Client: The target is YvoA, an HTH-type transcriptional repressor from Bacillota. The site lies along one of its beta strands, and my design is a 90-residue minibinder.

Target sequence: MESRIDGGEMEKVKEVRYLAIYKQLKEKIENGEYKQGDKLKTEKELQMEYGVSRDTIRKALANLENEDYIIKRPALGTFVRHKKSDYQLTKLESFTEQMKSRGIRPSSEFVSIELITLQSRHIVRELQLEDTEKCYRITRIRKGDESPMAYEIAYVPQKLCPNMQKYLDDTSSLYQIYEEVYHHKIGDGKIKLEADMPGVEIQKSLGISHDSPVLRMECTTLLEDTTPLYYVECYYIGAKYYFSAVLSRK

Starting binder: GRRRFTFRFPDLRIEVEERDLDDDDNVVGVIVTPFRDDDGTIIIFAIVRTRDGRLYAFFFALRPNADWANRFMRLPDGTRFVLTVRRVPS

Backbone model:
Amino acid sequence: MESRIDGGEMEKVKEVRYLAIYKQLKEKIENGEYKQGDKLKTEKELQMEYGVSRDTIRKALANLENEDYIIKRPALGTFVRHKKSDYQLTKLESFTEQMKSRGIRPSSEFVSIELITLQSRHIVRELQLEDTEKCYRITRIRKGDESPMAYEIAYVPQKLCPNMQKYLDDTSSLYQIYEEVYHHKIGDGKIKLEADMPGVEIQKSLGISHDSPVLRMECTTLLEDTTPLYYVECYYIGAKYYFSAVLSRK
Amino acid sequence: GRRRFTFRFPDLRIEVEERDLDDDDNVVGVIVTPFRDDDGTIIIFAIVRTRDGRLYAFFFALRPNADWANRFMRLPDGTRFVLTVRRVPS
């Protein structure tokens, strides 16, 4: 997709093309169209398929190789390699930390913050709240490099983060607020993941259609003393995100 | 700028505040009309006028179980403001 014209238009056109091809191949690897160990088409075959120069294909493949999506084996060809995430499910990281570790600039669009009394028995149990205790309900669109990634609803007990609304803006990390403003020592998190389809609000907020699957994550995060700090429901665009872990057999 | 509105229902008062997020005086008028749904939801209909004369209409809801809500707004021309809606028992 071309956006602007300047004195380097021919070089920028080539740069845009190789990025598009790189993203298409990366998507095919990530969505399982290419499986671990599959042999990729040769550079010549890819040139013919995409209608681009050898240099353009070479740049796209170099990016994939540098990110460990492919491996070249002399005399045998180029093979798909699924880069394992170093984000194990047993290690709790904020969205901000996850994006930064991947070299992606995190940001958020704030939708709303509400002070409520919870009506959900599930969330009340997860947060161990009394009937009269209040909770913030914080709704954000989470973004990477300005692109929507997830729709997030966080529930935070007011007693643990009084006046939390004063510290929130589009650049805020909730984890940073918990740790630096409220001095909470964050312990373990319990995560559930499931496939889901987006409701209308999620479709509009993320710019996706009704038939674009999402990964629904819910997480209850505890303080070190096991007091529940927050409960979050997060809907990730399925085409853009996956979760992985390395698990030991014993 | 800031603009404040108060509305009375038989069993509660609704306070609405509009607060500009930029120091450009681009919001020149605000009209707010609350409605109460059967389940106790307060629906806020707001009309915002900008300096160029355009009008923008918005709805948002305050849940029956919510004491207050802040809704962050960005108009197509980039103008930013916050609507705050609060329940005050009578």

How do they meet?

Consultant: Every structure and binding outcome here comes from computation, not measurement. Binder residues Asp67 to Phe72 form a strand that pairs, through backbone hydrogen bonds, with target Val111, Ile113 and Leu115. In the preceding loop, binder Arg63 makes a salt bridge with target Glu114, while binder Asn65 hydrogen-bonds to the backbone of target Thr117 and rests against target Gln119.

Client: What happens with R63L, N65M and F72R together?

Consultant: This mutant is expected to be a far weaker binder, so the starting design remains the current lead. No reliable pose emerges. Leucine cannot keep the salt bridge to target Glu114, methionine lacks the amide that sat by target Thr117, and arginine replaces a ring lying against target Phe110. Any of these could contribute.

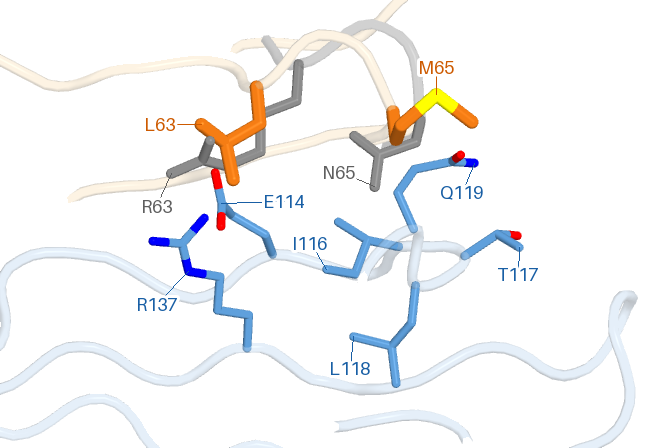
Binder mutations N65M and R63L near target Glu114, Thr117 and Gln119, with old side chains gray, new ones orange and target residues blue. Each close-up shows one of several predicted models, with close polar atoms joined by dashes; the text goes by what most predictions agree on, which may be fewer bonds.

Client: And A69I?

Consultant: It outperforms the starting design in silico and becomes the current lead. Binder Ala69 touches only target Glu114, whereas isoleucine also reaches target Ser112, and nearby binder residues gain contacts with target Val111 and Leu115. Beta-branched side chains suit strands, so isoleucine may steady the pairing as well as cover more surface.

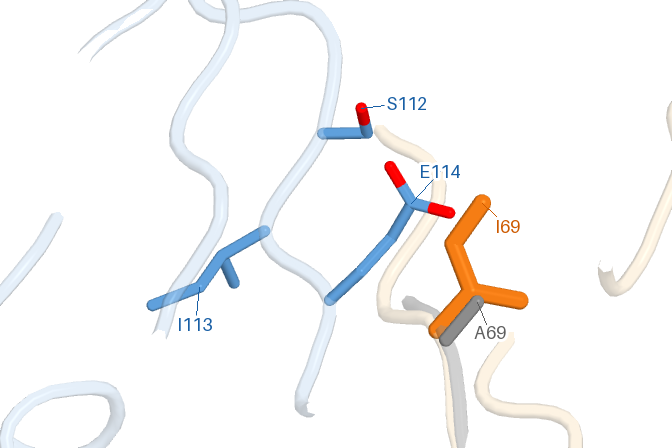
Binder mutation A69I beside target Ser112, Ile113 and Glu114.

Client: What does W68Q do?

Consultant: It is predicted to diminish binding sharply. In the current lead, binder Trp68 nestles against target Ile113, Glu114, Leu115, Tyr136 and Gln165. With glutamine, the binder cannot be placed with confidence, probably because a smaller, polar side chain is a poor substitute for the broad ring on this partly hydrophobic patch.

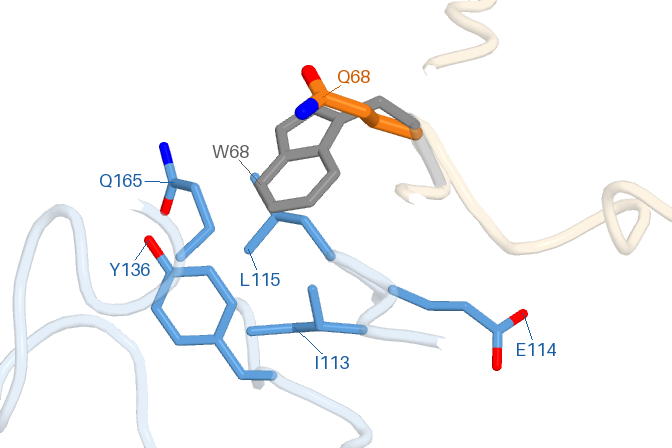
Binder mutation W68Q among target Ile113, Leu115, Tyr136 and Gln165.

Client: How about R63V, N65E and A66K in the loop?

Consultant: The mutant underperforms the current lead in silico by a wide margin, and its placement is uncertain. Valine gives up the charge pairing with target Glu114. New charges also arrive at binder position 65, beside target Thr117, and position 66, where alanine only grazes the target. Their separate effects are unknown.

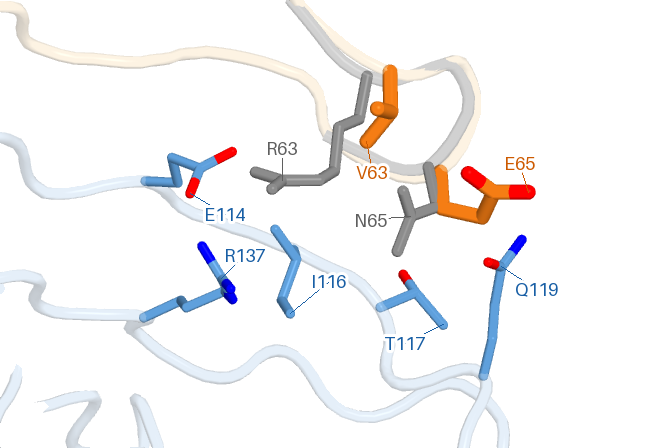
Binder mutations N65E and R63V, overlaid on the earlier design's pose, near target Glu114, Thr117 and Gln119.

Client: What about V82F?

Consultant: Predicted binding is about the same, so valine stays. Neither side chain, on the binder strand following the pairing strand, keeps steady contact with the target. Binder Arg71 loses a hydrogen bond to the backbone of target Val111, at no evident cost.

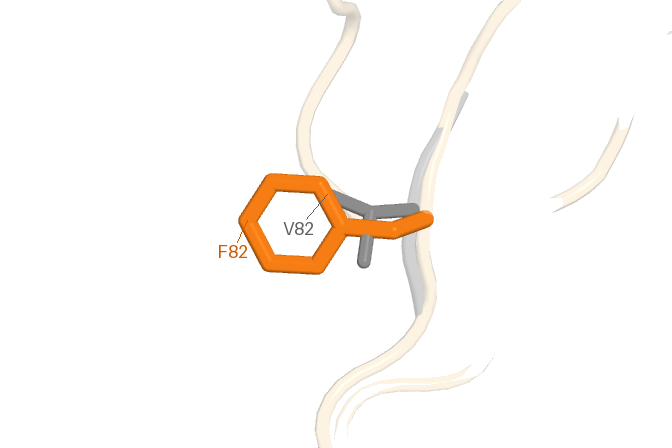
Binder mutation V82F, with no target residue close enough to draw.

Client: And A61Q?

Consultant: It matches the current lead in silico and is not kept. On the binder strand before the contact loop, neither alanine nor glutamine engages the target.

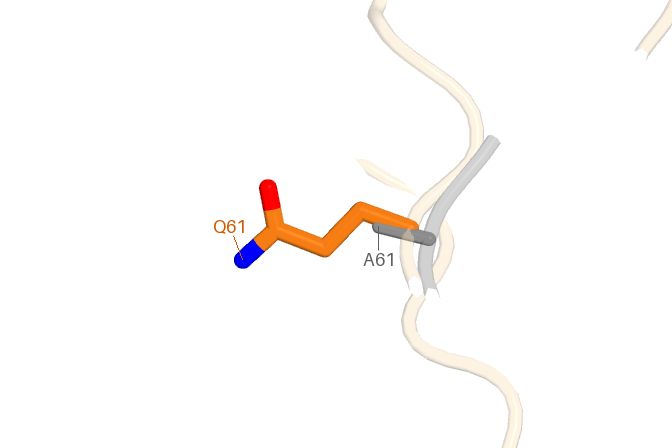
Binder mutation A61Q, with no target residue in view.

Client: How does W68M fare?

Consultant: It is expected to be a weaker binder than the current lead. Methionine keeps the backbone hydrogen bond to target Leu115 and still touches that residue and target Glu114, but loses target Ile113, Tyr136 and Gln165. Hydrophobic character alone seems insufficient without the ring's breadth.

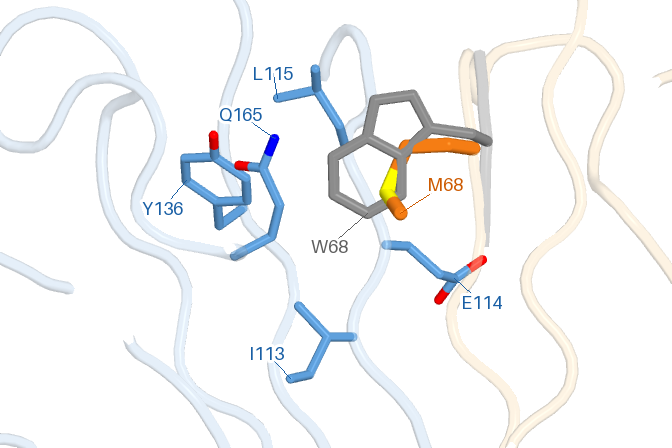
Binder mutation W68M with target Ile113, Glu114, Leu115, Tyr136 and Gln165.

Client: What comes of S90N?

Consultant: Expected binding hardly moves, and serine is retained. This is the binder's last residue, and it has no lasting target contact in either form.

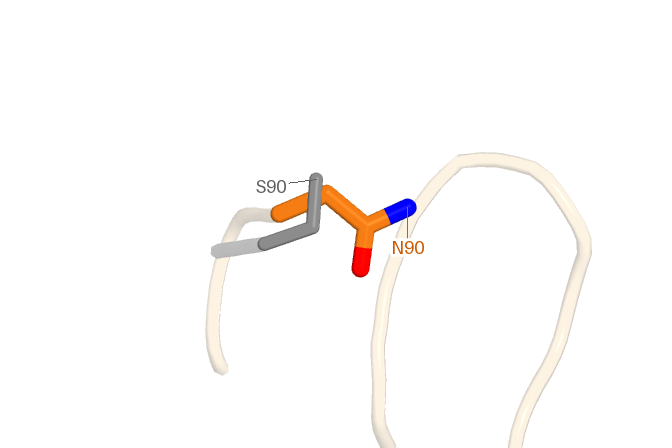
Binder mutation S90N, with no target residue near enough to show.

Client: What about L55T, N70T and F72Q together?

Consultant: They are predicted to boost binding, and all three join A69I in the current lead. Like phenylalanine, binder Gln72 lies against target Phe110 and pairs with target Val111, but its amide adds hydrogen bonds to target Asp170 and the Phe110 backbone. Binder Arg74 also gains a salt bridge with target Glu109.

Binder Thr70 keeps the backbone bond to target Ile113 but loses asparagine's packing there, and binder position 55 stays off the interface. The new polar contacts plausibly explain the gain, though no mutation can be credited alone.

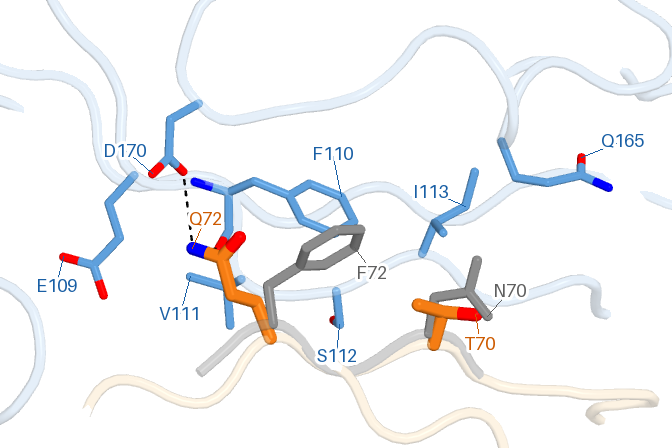
Binder mutations F72Q and N70T near target Phe110, Val111, Ile113 and Asp170.

Client: And W68F, I69V and T70K?

Consultant: This combination underperforms the current lead in silico. Binder Phe68 still meets target Leu115 and Gln165, but not Ile113, Glu114 or Tyr136, and binder Val69 no longer reaches target Ser112. Binder Lys70 adds packing against target Ile113 and a hydrogen bond to the backbone of target Gln165, apparently too little to offset the two smaller side chains.

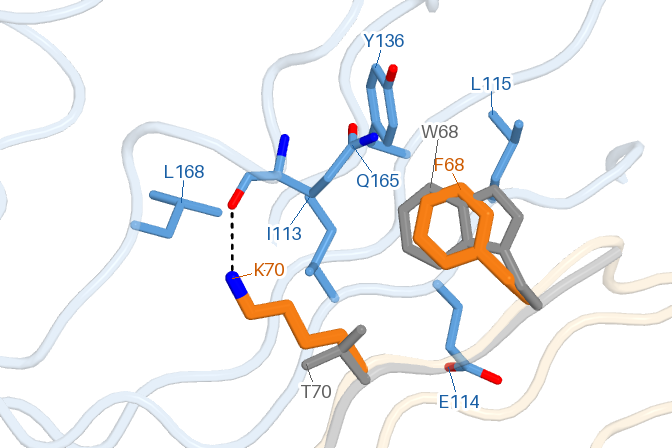
Binder mutations W68F and T70K beside target Ile113, Leu115, Tyr136 and Gln165.

Client: What do R63W, W68A and Q72Y give?

Consultant: A much weaker binder is expected, with no dependable pose. The mutant removes the charge facing target Glu114, the ring spanning target Leu115 and Tyr136, and the amide bonding to target Asp170. The single mutations at binder position 68 make the lost ring a likely cause, but the others may matter too.

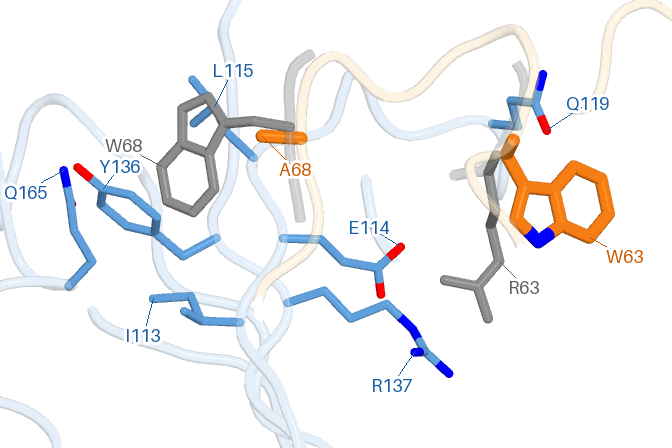
Binder mutations W68A and R63W, overlaid on the earlier design's pose, near target Glu114, Leu115 and Tyr136.

Client: How about T70I?

Consultant: This mutation is predicted to boost binding and is carried into the current lead. Threonine offers only the backbone bond to target Ile113. Isoleucine preserves it and adds side-chain contact with target Ile113 and Gln165. Both are beta-branched, so the benefit probably comes from the larger nonpolar surface.

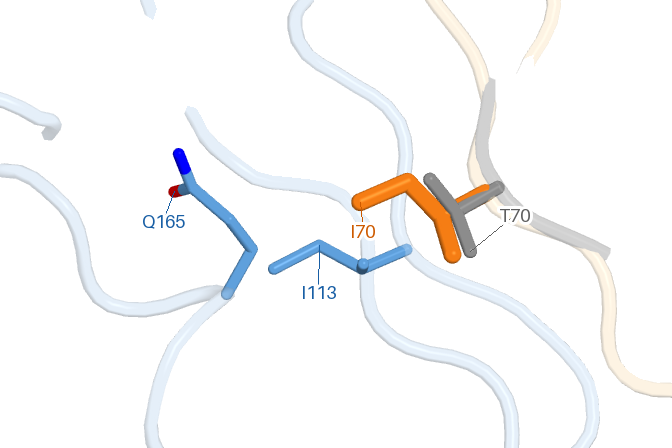
Binder mutation T70I beside target Ile113 and Gln165.

Client: And I70S?

Consultant: In silico, it underperforms the current lead. The backbone bond survives, but serine appears too short to reach across target Ile113 and Gln165, and that packing disappears. Binder Gln72 also loses its hydrogen bond to the backbone of target Phe110.

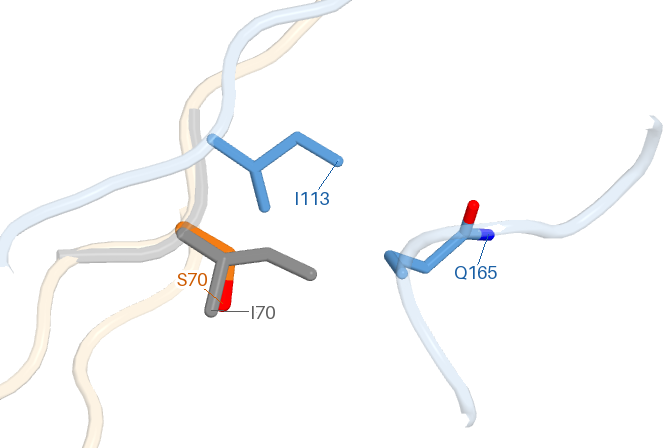
Binder mutation I70S beside target Ile113 and Gln165.

Client: What does V82F do in the current lead as it now stands?

Consultant: It leaves predicted binding essentially unchanged and is set aside. Here phenylalanine does reach target Phe110, which valine does not. The contacts do not explain why that brings no gain.

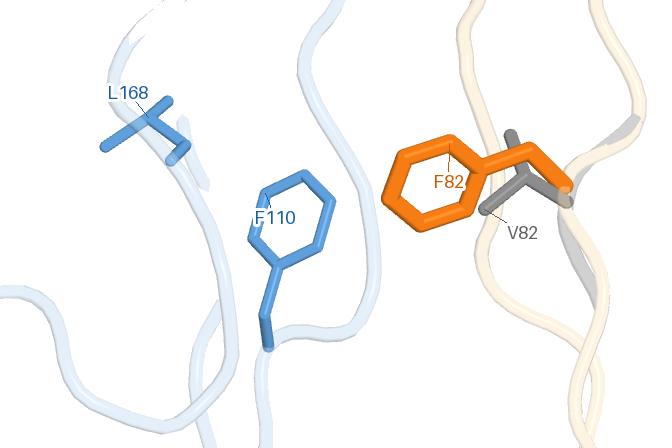
Binder mutation V82F near target Phe110 and Leu168.

Client: And F35I?

Consultant: It performs on a par with the current lead in silico, so phenylalanine stays. Neither residue on this binder strand makes a consistent target contact.

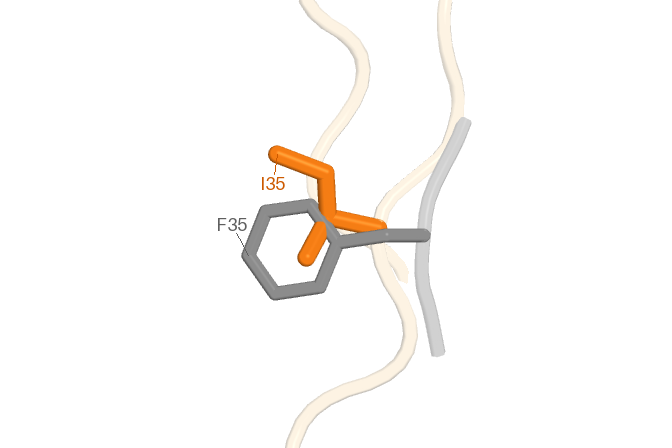
Binder mutation F35I, with no target residue close enough to appear.

Client: Which design comes out best overall?

Consultant: The one carrying L55T, A69I, N70I and F72Q relative to the start. It is expected to be a far stronger binder, and its modelled interface is confident, with binder Arg74 and Arg80 both forming salt bridges to target Asp170.

Final binder: GRRRFTFRFPDLRIEVEERDLDDDDNVVGVIVTPFRDDDGTIIIFAIVRTRDGRTYAFFFALRPNADWIIRQMRLPDGTRFVLTVRRVPS

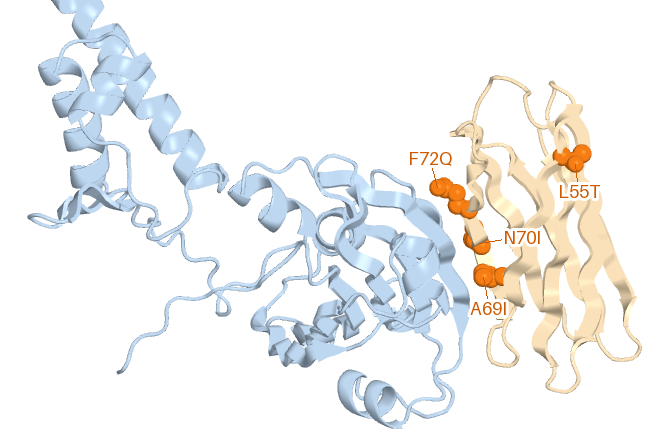
The whole final complex, with the target pale blue, the binder pale orange and side chains that differ from the start as orange spheres.

Client: So what does this target want from a binder?

Consultant: The predictions favor a strand paired with the target backbone from Val111 to Leu115. On that binder strand, they favor tryptophan at 68 to span the patch around target Leu115 and Tyr136, and bulky, beta-branched isoleucines at 69 and 70. Glutamine at 72 offers hydrogen bonds to target Phe110 and Asp170, although its support comes from a combined mutant.

They also favor keeping binder Arg63 and Asn65 opposite target Glu114 and Thr117, again on evidence from combined mutations only. They argue against shrinking binder Trp68 or placing a small polar residue at 70, and single mutations away from the pairing strand and its loop make little predicted difference.